# Mutational analysis of a minibinder against p53 and DNA damage-regulated protein 1

The target was p53 and DNA damage-regulated protein 1 from Eucestoda.

Target sequence: MDSVRLAKLFRDLEELEAAAEKVVSSQEKCKLYEMNRRKSQEALNRLNDNNAPNVVWACLSHQFFKVPKDALKTALKSDMNTLSTEVSSLRNDIKRDLEDLRKLEGKDPLKGFNLKPLTRDEVSAVTGIY

Starting binder sequence: MAIRLNGRSPETARRIIRRLIEEGALELPAELAPLYERLATAEPDPETDRLFEEFVRAVEAAR

This is the structural model for those sequences.
């Protein structure tokens, strides 16, 4: 194999790996943001309880802050809105990046190298049947 | 009642604290304003996380 063909093969493999890493990175961020949103919703549910006092303790970084309940509720709602927007953006990015990855896998000279992992995720996301 | 905000990502914790300061629920000491502004735009990394912990401790100590 001449040096030109070998260099092209390495560039093609690097491109495929970069595209896959981009999808994985976005999926990991999405999971983290969804978990944070759920934790904030759980806190909001407790603050919405009829028995919740007007002043509460917020614990962060091993420090306790006495803050008004309504101020904390506003802060949690604001953060949840930000996370929801970012999750929606990440999901759109993942959809686009998965399509790009499929195109690169179709051109891969080492065909079959990564086909299986994307097939399961793609079927579940598209059909919603399973 | 205690609401635990720990265990969230540092980015989320910073946004919540920022909102509390903006709402007037936490006072921002004037000497901490430069650090606050630096943390508002910093990228998440271990050094930023450590500085944020120091910032939160300093805000609590000034109350």
């Amino acid at each position: 194999m001449d040096s030109v063909r070998l260099a092209k093969l390495f560039r093609d493999l690097e491109e495929l790996e970069a595209a896959a890493e981009k999808v994985v990175s976005s999926q990991e961020k999405c999971k983290l943001y969804e978990m944070n949103r759920r934790k904030s919703q759980e806190a909001l549910n407790r603050l919405n309880d009829n028995n919740a006092p007007n002043v509460v303790w917020a614990c962060l970084s091993h420090q306790f802050f006495k803050v008004p309940k309504d101020a904390l509720k506003t802060a949690l709602k604001s953060d949840m809105n930000t996370l929801s927007t970012e999750v929606s953006s990440l999901r759109n990015d993942i959809k686009r990046d998965l399509e790009d990855l499929r195109k690169l896998e179709g051109k891969d000279p080492l065909k079959g190298f990564n086909l299986k992992p994307l097939t399961r995720d793609e079927v579940s996301a598209v059909t919603g049947i399973y | 009642m205690a609401i635990r905000l720990n265990g969230r990502s540092p980015e989320t914790a910073r946004r919540i604290i920022r909102r509390l300061i903006e709402e007037g629920a936490l006072e921002l000491p004037a000497e901490l304003a430069p650090l606050y502004e630096r943390l508002a735009t910093a990228e998440p990394d271990p050094e930023t996380d450590r500085l944020f912990e120091e910032f939160v401790r300093a805000v609590e100590a000034a109350r």

All structures and outcomes were computed predictions, and none was measured experimentally.

## 1. p.Leu26Val

Once p.Leu26Val was introduced into the binder, the predicted interaction with the target persisted essentially unaltered. Like leucine, valine rested against target Phe65, suggesting that a smaller hydrophobic residue sufficed in this loop. The starting sequence remained the working design.

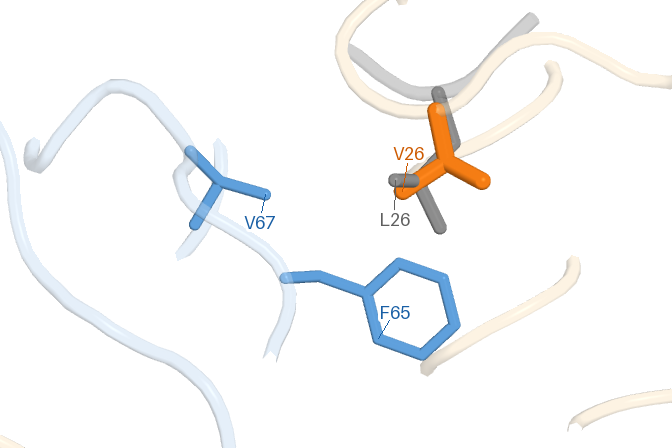
Binder mutation p.Leu26Val with target Phe65 and Val67, showing the old side chain in gray, the new in orange and target residues in blue. In every panel, a dashed line is a polar contact in that particular model; the text counts only contacts that most of the models share.

## 2. p.Leu5Val and p.Leu26Asp

As a result of p.Leu5Val and p.Leu26Asp, much predicted affinity was lost. Binder loop residue Leu5 had contacted target Leu60 and formed a backbone hydrogen bond with target Cys59, while Leu26 had met target Phe65. The variant yielded no reliable pose and was discarded. Placing a charge on a hydrophobic surface may have contributed, but neither mutation was isolated.

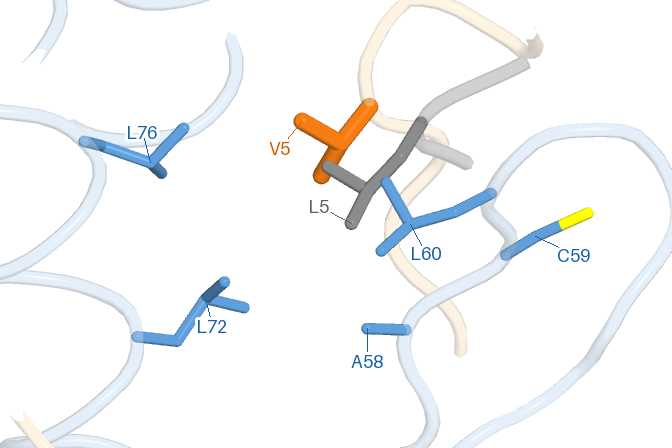
Mutation p.Leu5Val with target Cys59, Leu60 and Leu72.

## 3. p.Ala25Ile

Carrying p.Ala25Ile, the binder was predicted to bind far more weakly than the working design. Its loop alanine had lain against target Pro68, where a branched side chain may not have fitted, although no dependable pose was available to confirm this. Alanine was kept.

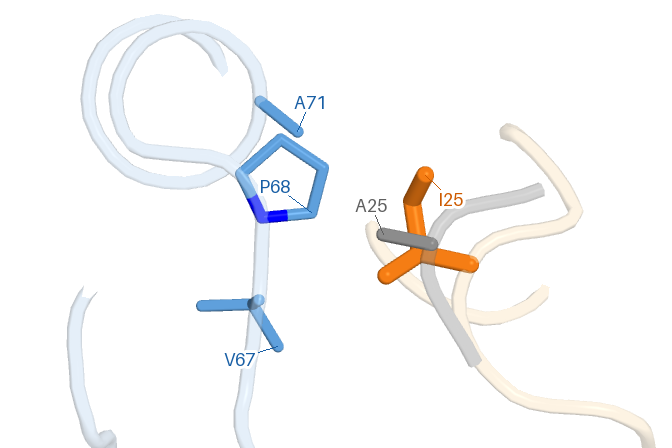
Mutation p.Ala25Ile with target Val67, Pro68 and Ala71.

## 4. p.Asn6Asp and p.Glu60Arg

Relative to the working design, p.Asn6Asp and p.Glu60Arg seemed to favor complex formation in the prediction. Binder loop residue 6 exchanged its backbone hydrogen bond to target Cys59 for one to the target Ser61 backbone, and contacted target Leu60. In binder helix 3, Arg60 preserved the glutamate's packing against target Gln63 and Phe65 and added a hydrogen bond to the target Phe64 backbone. Either mutation could have been responsible, and both entered the working design.

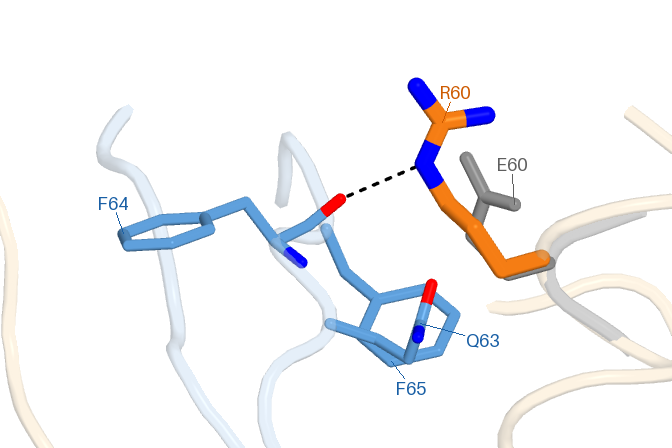
Mutation p.Glu60Arg with target Gln63, Phe64 and Phe65.

## 5. p.Val59Gly and p.Arg60Ser

Once p.Val59Gly and p.Arg60Ser were introduced into helix 3, the modelled interaction weakened. Binder Val59 had only grazed target Phe65, and glycine made no stable contact. Ser60 hydrogen-bonded to target Gln63, while binder Arg63 took over the bond to the target Phe64 backbone. Glycine may have loosened the helix, but the two effects were inseparable. Neither mutation was retained.

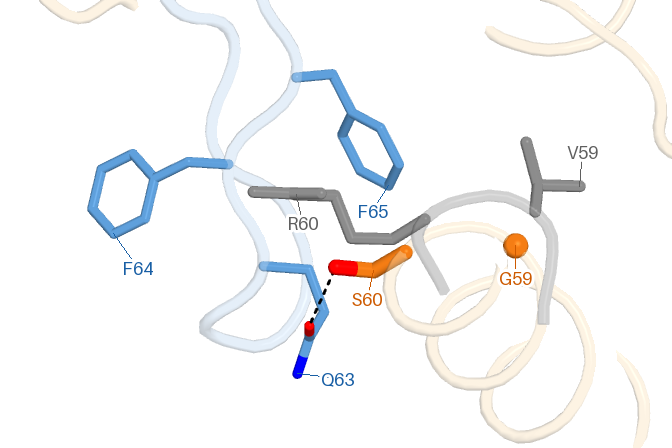
Mutations p.Val59Gly and p.Arg60Ser with target Gln63, Phe64 and Phe65.

## 6. p.Leu5Phe and p.Ile16Phe

As a result of p.Leu5Phe and p.Ile16Phe, predicted affinity was lost. Binder Phe5 newly reached target Leu76, and Phe16 in helix 1 extended beyond target Asp79 to Leu60, Ala75 and Leu76. However, binder Ser9 and Thr12 lost their hydrogen bonds to target Asn36. Together, the rings may have displaced the start of the helix. The pair was dropped.

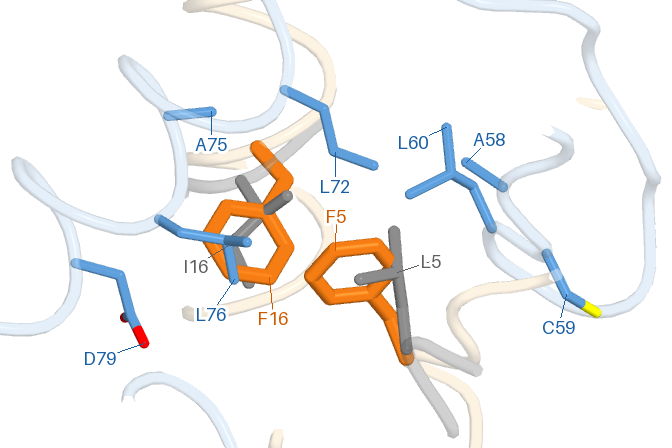
Mutations p.Leu5Phe and p.Ile16Phe with target Leu60, Ala75, Leu76 and Asp79.

## 7. p.Ala25Phe

Carrying p.Ala25Phe, the binder was probably weaker than the working design, according to the prediction. The ring pressed against target Pro68 and Ala71, which alanine had merely brushed, but binder Leu20, Glu23 and Leu26 lost contact with target Leu72, Thr74 and Val67, respectively. As with isoleucine, bulk appeared poorly accommodated, and alanine stayed.

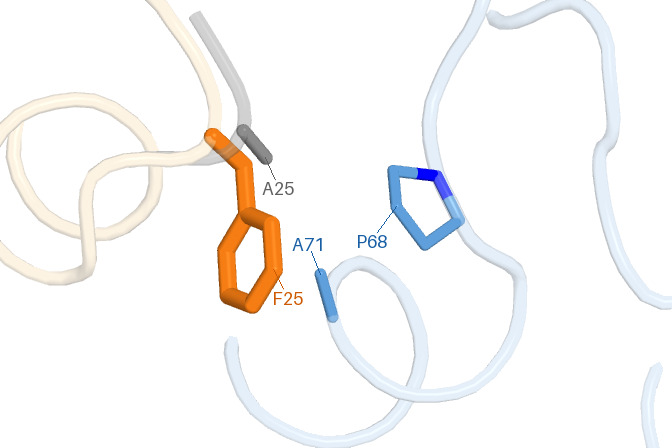
Mutation p.Ala25Phe with target Pro68 and Ala71.

## 8. p.Leu26Glu

Relative to the working design, p.Leu26Glu was predicted to strongly disfavor complex formation. Glutamate still touched target Phe65 but lost leucine's contact with target Val67. Given that valine had been tolerated, the cost probably came from putting a carboxylate against nonpolar side chains. Leucine was kept.

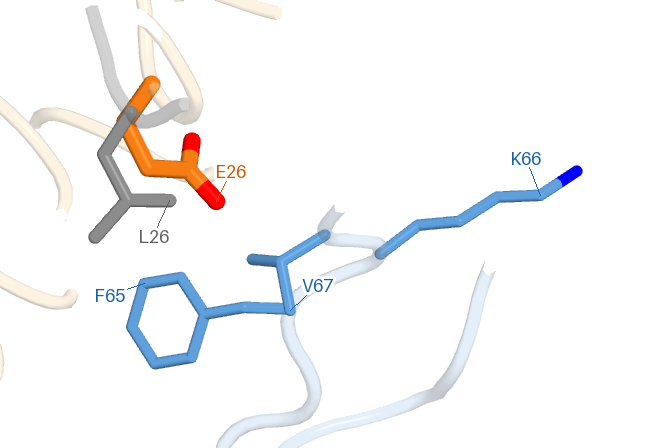
Mutation p.Leu26Glu with target Phe65, Lys66 and Val67.

## 9. p.Thr12Phe

Once p.Thr12Phe was introduced, the computed interaction strengthened. In binder helix 1, threonine's hydrogen bond to target Asn36 gave way to packing against target Asn36, Leu76 and Asp79. Binder Ser9 also released target Asn36, while Arg8 bonded to that residue's backbone and Asp6 restored the backbone bond to target Cys59. The benefit may have arisen from this loop rearrangement rather than from the ring itself. The mutation joined the working design.

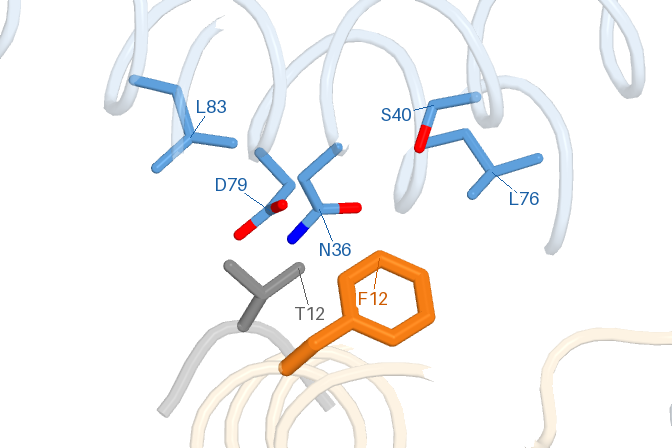
Mutation p.Thr12Phe with target Asn36, Leu76 and Asp79.

## 10. p.Ile3Thr and p.Arg8Tyr

As a result of p.Ile3Thr and p.Arg8Tyr, predicted affinity declined. In the binder strand, Thr3 maintained backbone pairing with target Trp57 and Cys59 but lost isoleucine's packing against target Arg46 and Leu47. In the following loop, Tyr8 made none of arginine's hydrogen bonds to target Asn36, Lys39 and Ser40. Either loss could have mattered, and both mutations were discarded.

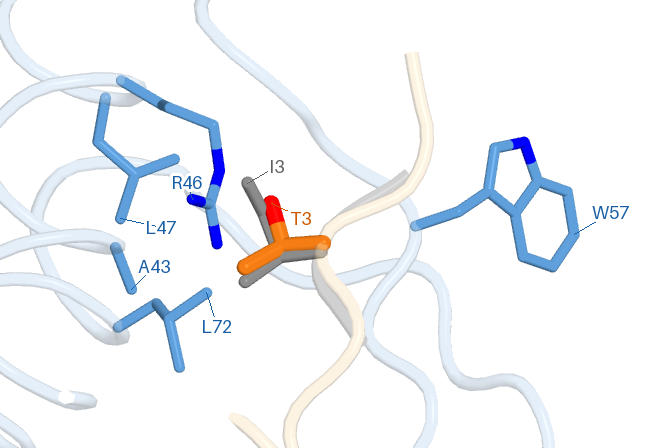
Mutation p.Ile3Thr with target Arg46, Leu47, Trp57 and Leu72.

## 11. p.Arg8Leu

Carrying p.Arg8Leu, the binder was expected to be weaker than the working design. Leucine lay against target Lys39 but lacked the guanidinium group that could donate hydrogen bonds around target Asn36, Lys39 and Ser40. This single mutation suggested that the polar network mattered in its own right, and arginine was retained.

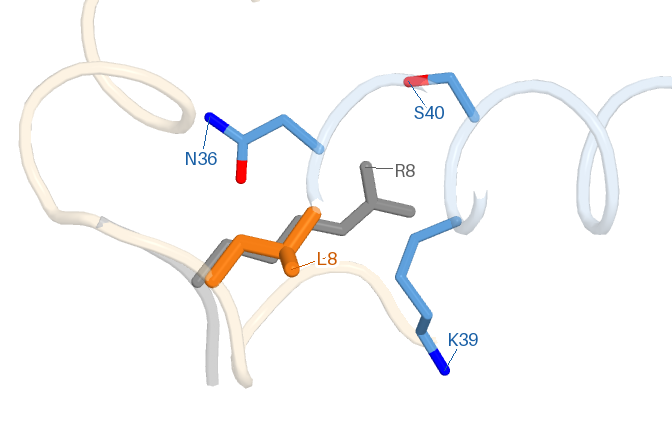
Mutation p.Arg8Leu with target Asn36, Lys39 and Ser40.

## 12. p.Val59Pro

Relative to the working design, p.Val59Pro seemed to disfavor the modelled complex. Valine's marginal contact with target Phe65 disappeared, as did that of binder Arg57 with target Gln63. Proline, like glycine, tends to destabilize helices, so the effect may have acted through helix 3. Valine stayed.

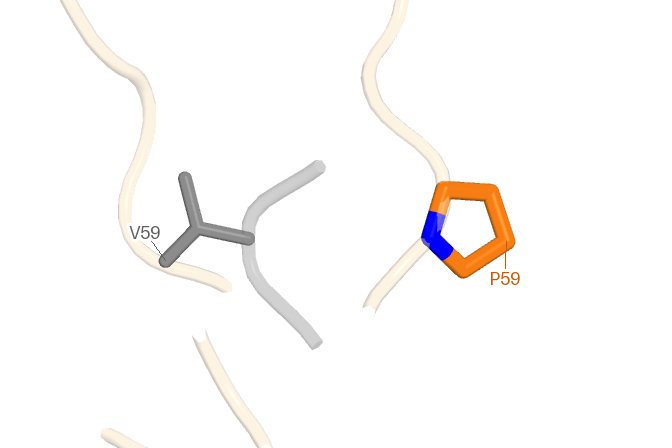
Mutation p.Val59Pro, with the old binder laid onto the new pose and no target residue close enough to be drawn.

## 13. p.Met1Trp

Once p.Met1Trp was introduced, the predicted interaction weakened. Tryptophan preserved methionine's contacts with target Arg46, Ala52, Pro53 and Val56 and added Leu47. However, the backbone hydrogen bond to target Trp57 was lost, and binder Ile3 left target Leu72. The rigid indole may have disturbed the adjoining strand pairing, and it was not adopted.

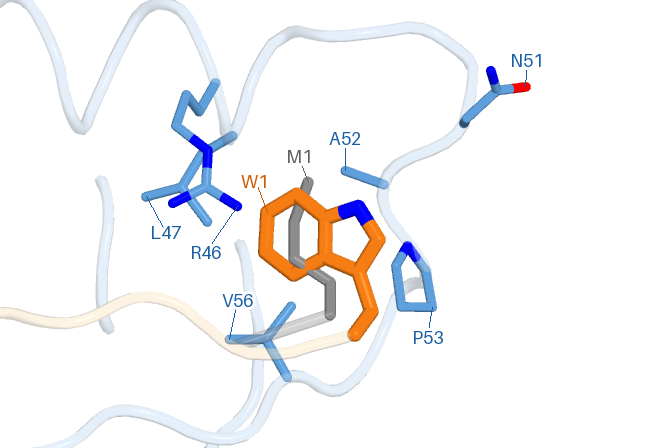
Mutation p.Met1Trp with target Arg46, Leu47, Ala52, Pro53 and Val56.

## 14. p.Phe12Ser

As a result of p.Phe12Ser, predicted affinity was neither appreciably gained nor lost. Serine replaced the ring's packing with a hydrogen bond to target Asp79, and binder Arg8 traded its hydrogen bonds to target Asn36 for a salt bridge with the same aspartate. These polar contacts may have compensated, indicating that an aromatic residue was not essential. Phe12 remained in the working design.

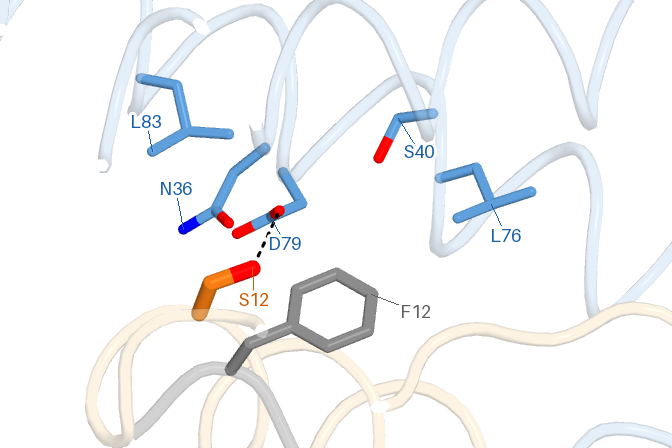
Mutation p.Phe12Ser with target Asn36, Leu76 and Asp79.

## 15. p.Arg57Lys

Carrying p.Arg57Lys, the binder was predicted to differ little from the working design. Both long, basic side chains reached from helix 3 to target Gln63, a contact that apparently needed no guanidinium group. Arginine was left in place.

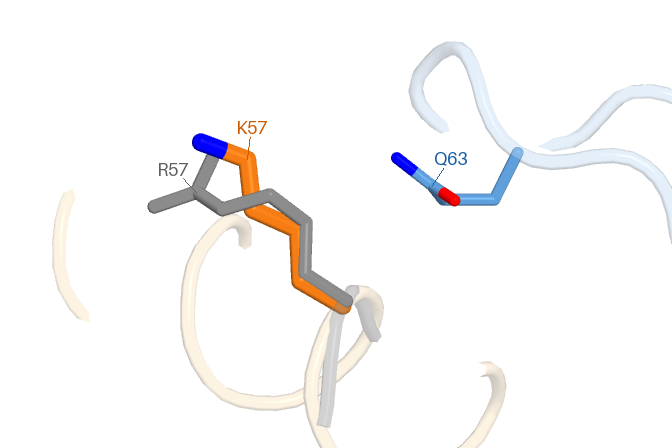
Mutation p.Arg57Lys with target Gln63.

## 16. p.Arg63Gln

Relative to the working design, p.Arg63Gln seemed to favor the computed complex. Neither side chain at the binder's C terminus engaged the target consistently, and the only other change was that binder Leu5 left target Leu72. The contacts did not explain the gain. The mutation entered the working design.

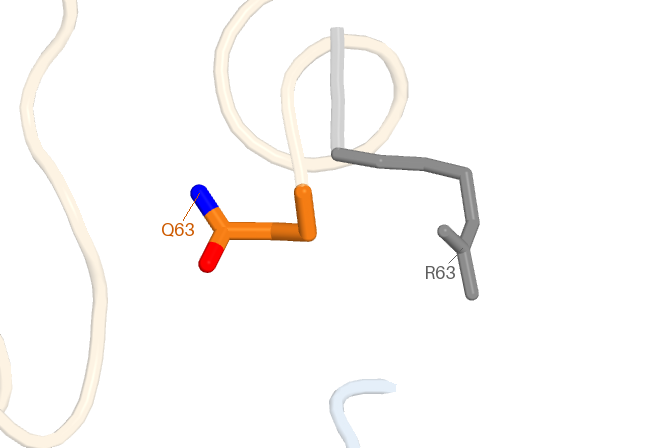
Mutation p.Arg63Gln, with no target residue close enough to be drawn.

## 17. p.Leu20Arg

Once p.Leu20Arg was introduced, the predicted interaction weakened sharply. Leucine in binder helix 1 had rested on target Ala71 and Ala75, whereas arginine contacted target Val67 instead. Binder Ile3 also lost target Arg46 and Leu72. This nonpolar patch probably could not accommodate a long, charged side chain, and leucine was kept.

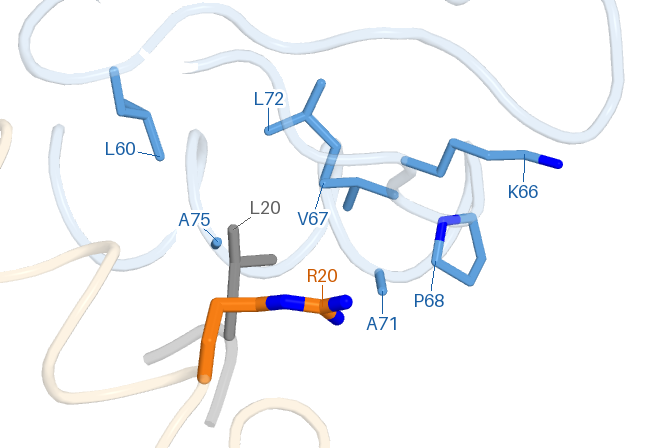
Mutation p.Leu20Arg with target Val67, Ala71, Leu72 and Ala75.

## Final design and target preferences

The best design, variant 16, combined p.Asn6Asp, p.Thr12Phe, p.Glu60Arg and p.Arg63Gln. It was predicted to bind far better than the starting design, and its interface was modelled with confidence.

Final binder sequence: MAIRLDGRSPEFARRIIRRLIEEGALELPAELAPLYERLATAEPDPETDRLFEEFVRAVRAAQ

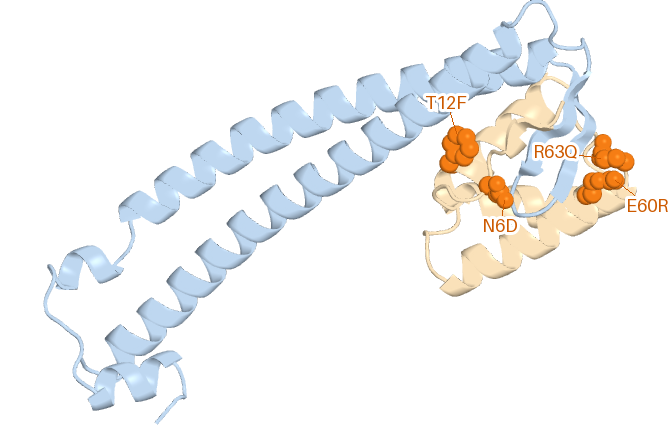
The final complex, with the target in pale blue, the binder in pale orange and side chains that differ from the start as orange spheres.

The predictions favored a binder whose N-terminal segment paired with the backbone of target Trp57 and Cys59, presenting methionine at position 1 and aliphatic residues at 3 and 5. They also favored Leu20 against target Ala71 and Ala75, a small residue at binder position 25, and leucine or valine at 26 against target Phe65.

Among the binder's polar residues, Arg8 was preferred beside target Asn36, Lys39 and Ser40. Arg60 reached the target Phe64 backbone, although its benefit was seen only together with Asp6. Phenylalanine and serine served comparably at binder position 12, as did arginine and lysine at 57, while glutamine was preferred to arginine at 63 for unclear reasons.

The predictions argued most strongly against charge at binder positions 20 and 26 and isoleucine at 25. They also disfavored proline at 59 and large rings at 1, at 25, or at 5 and 16 together, even though those rings added contacts.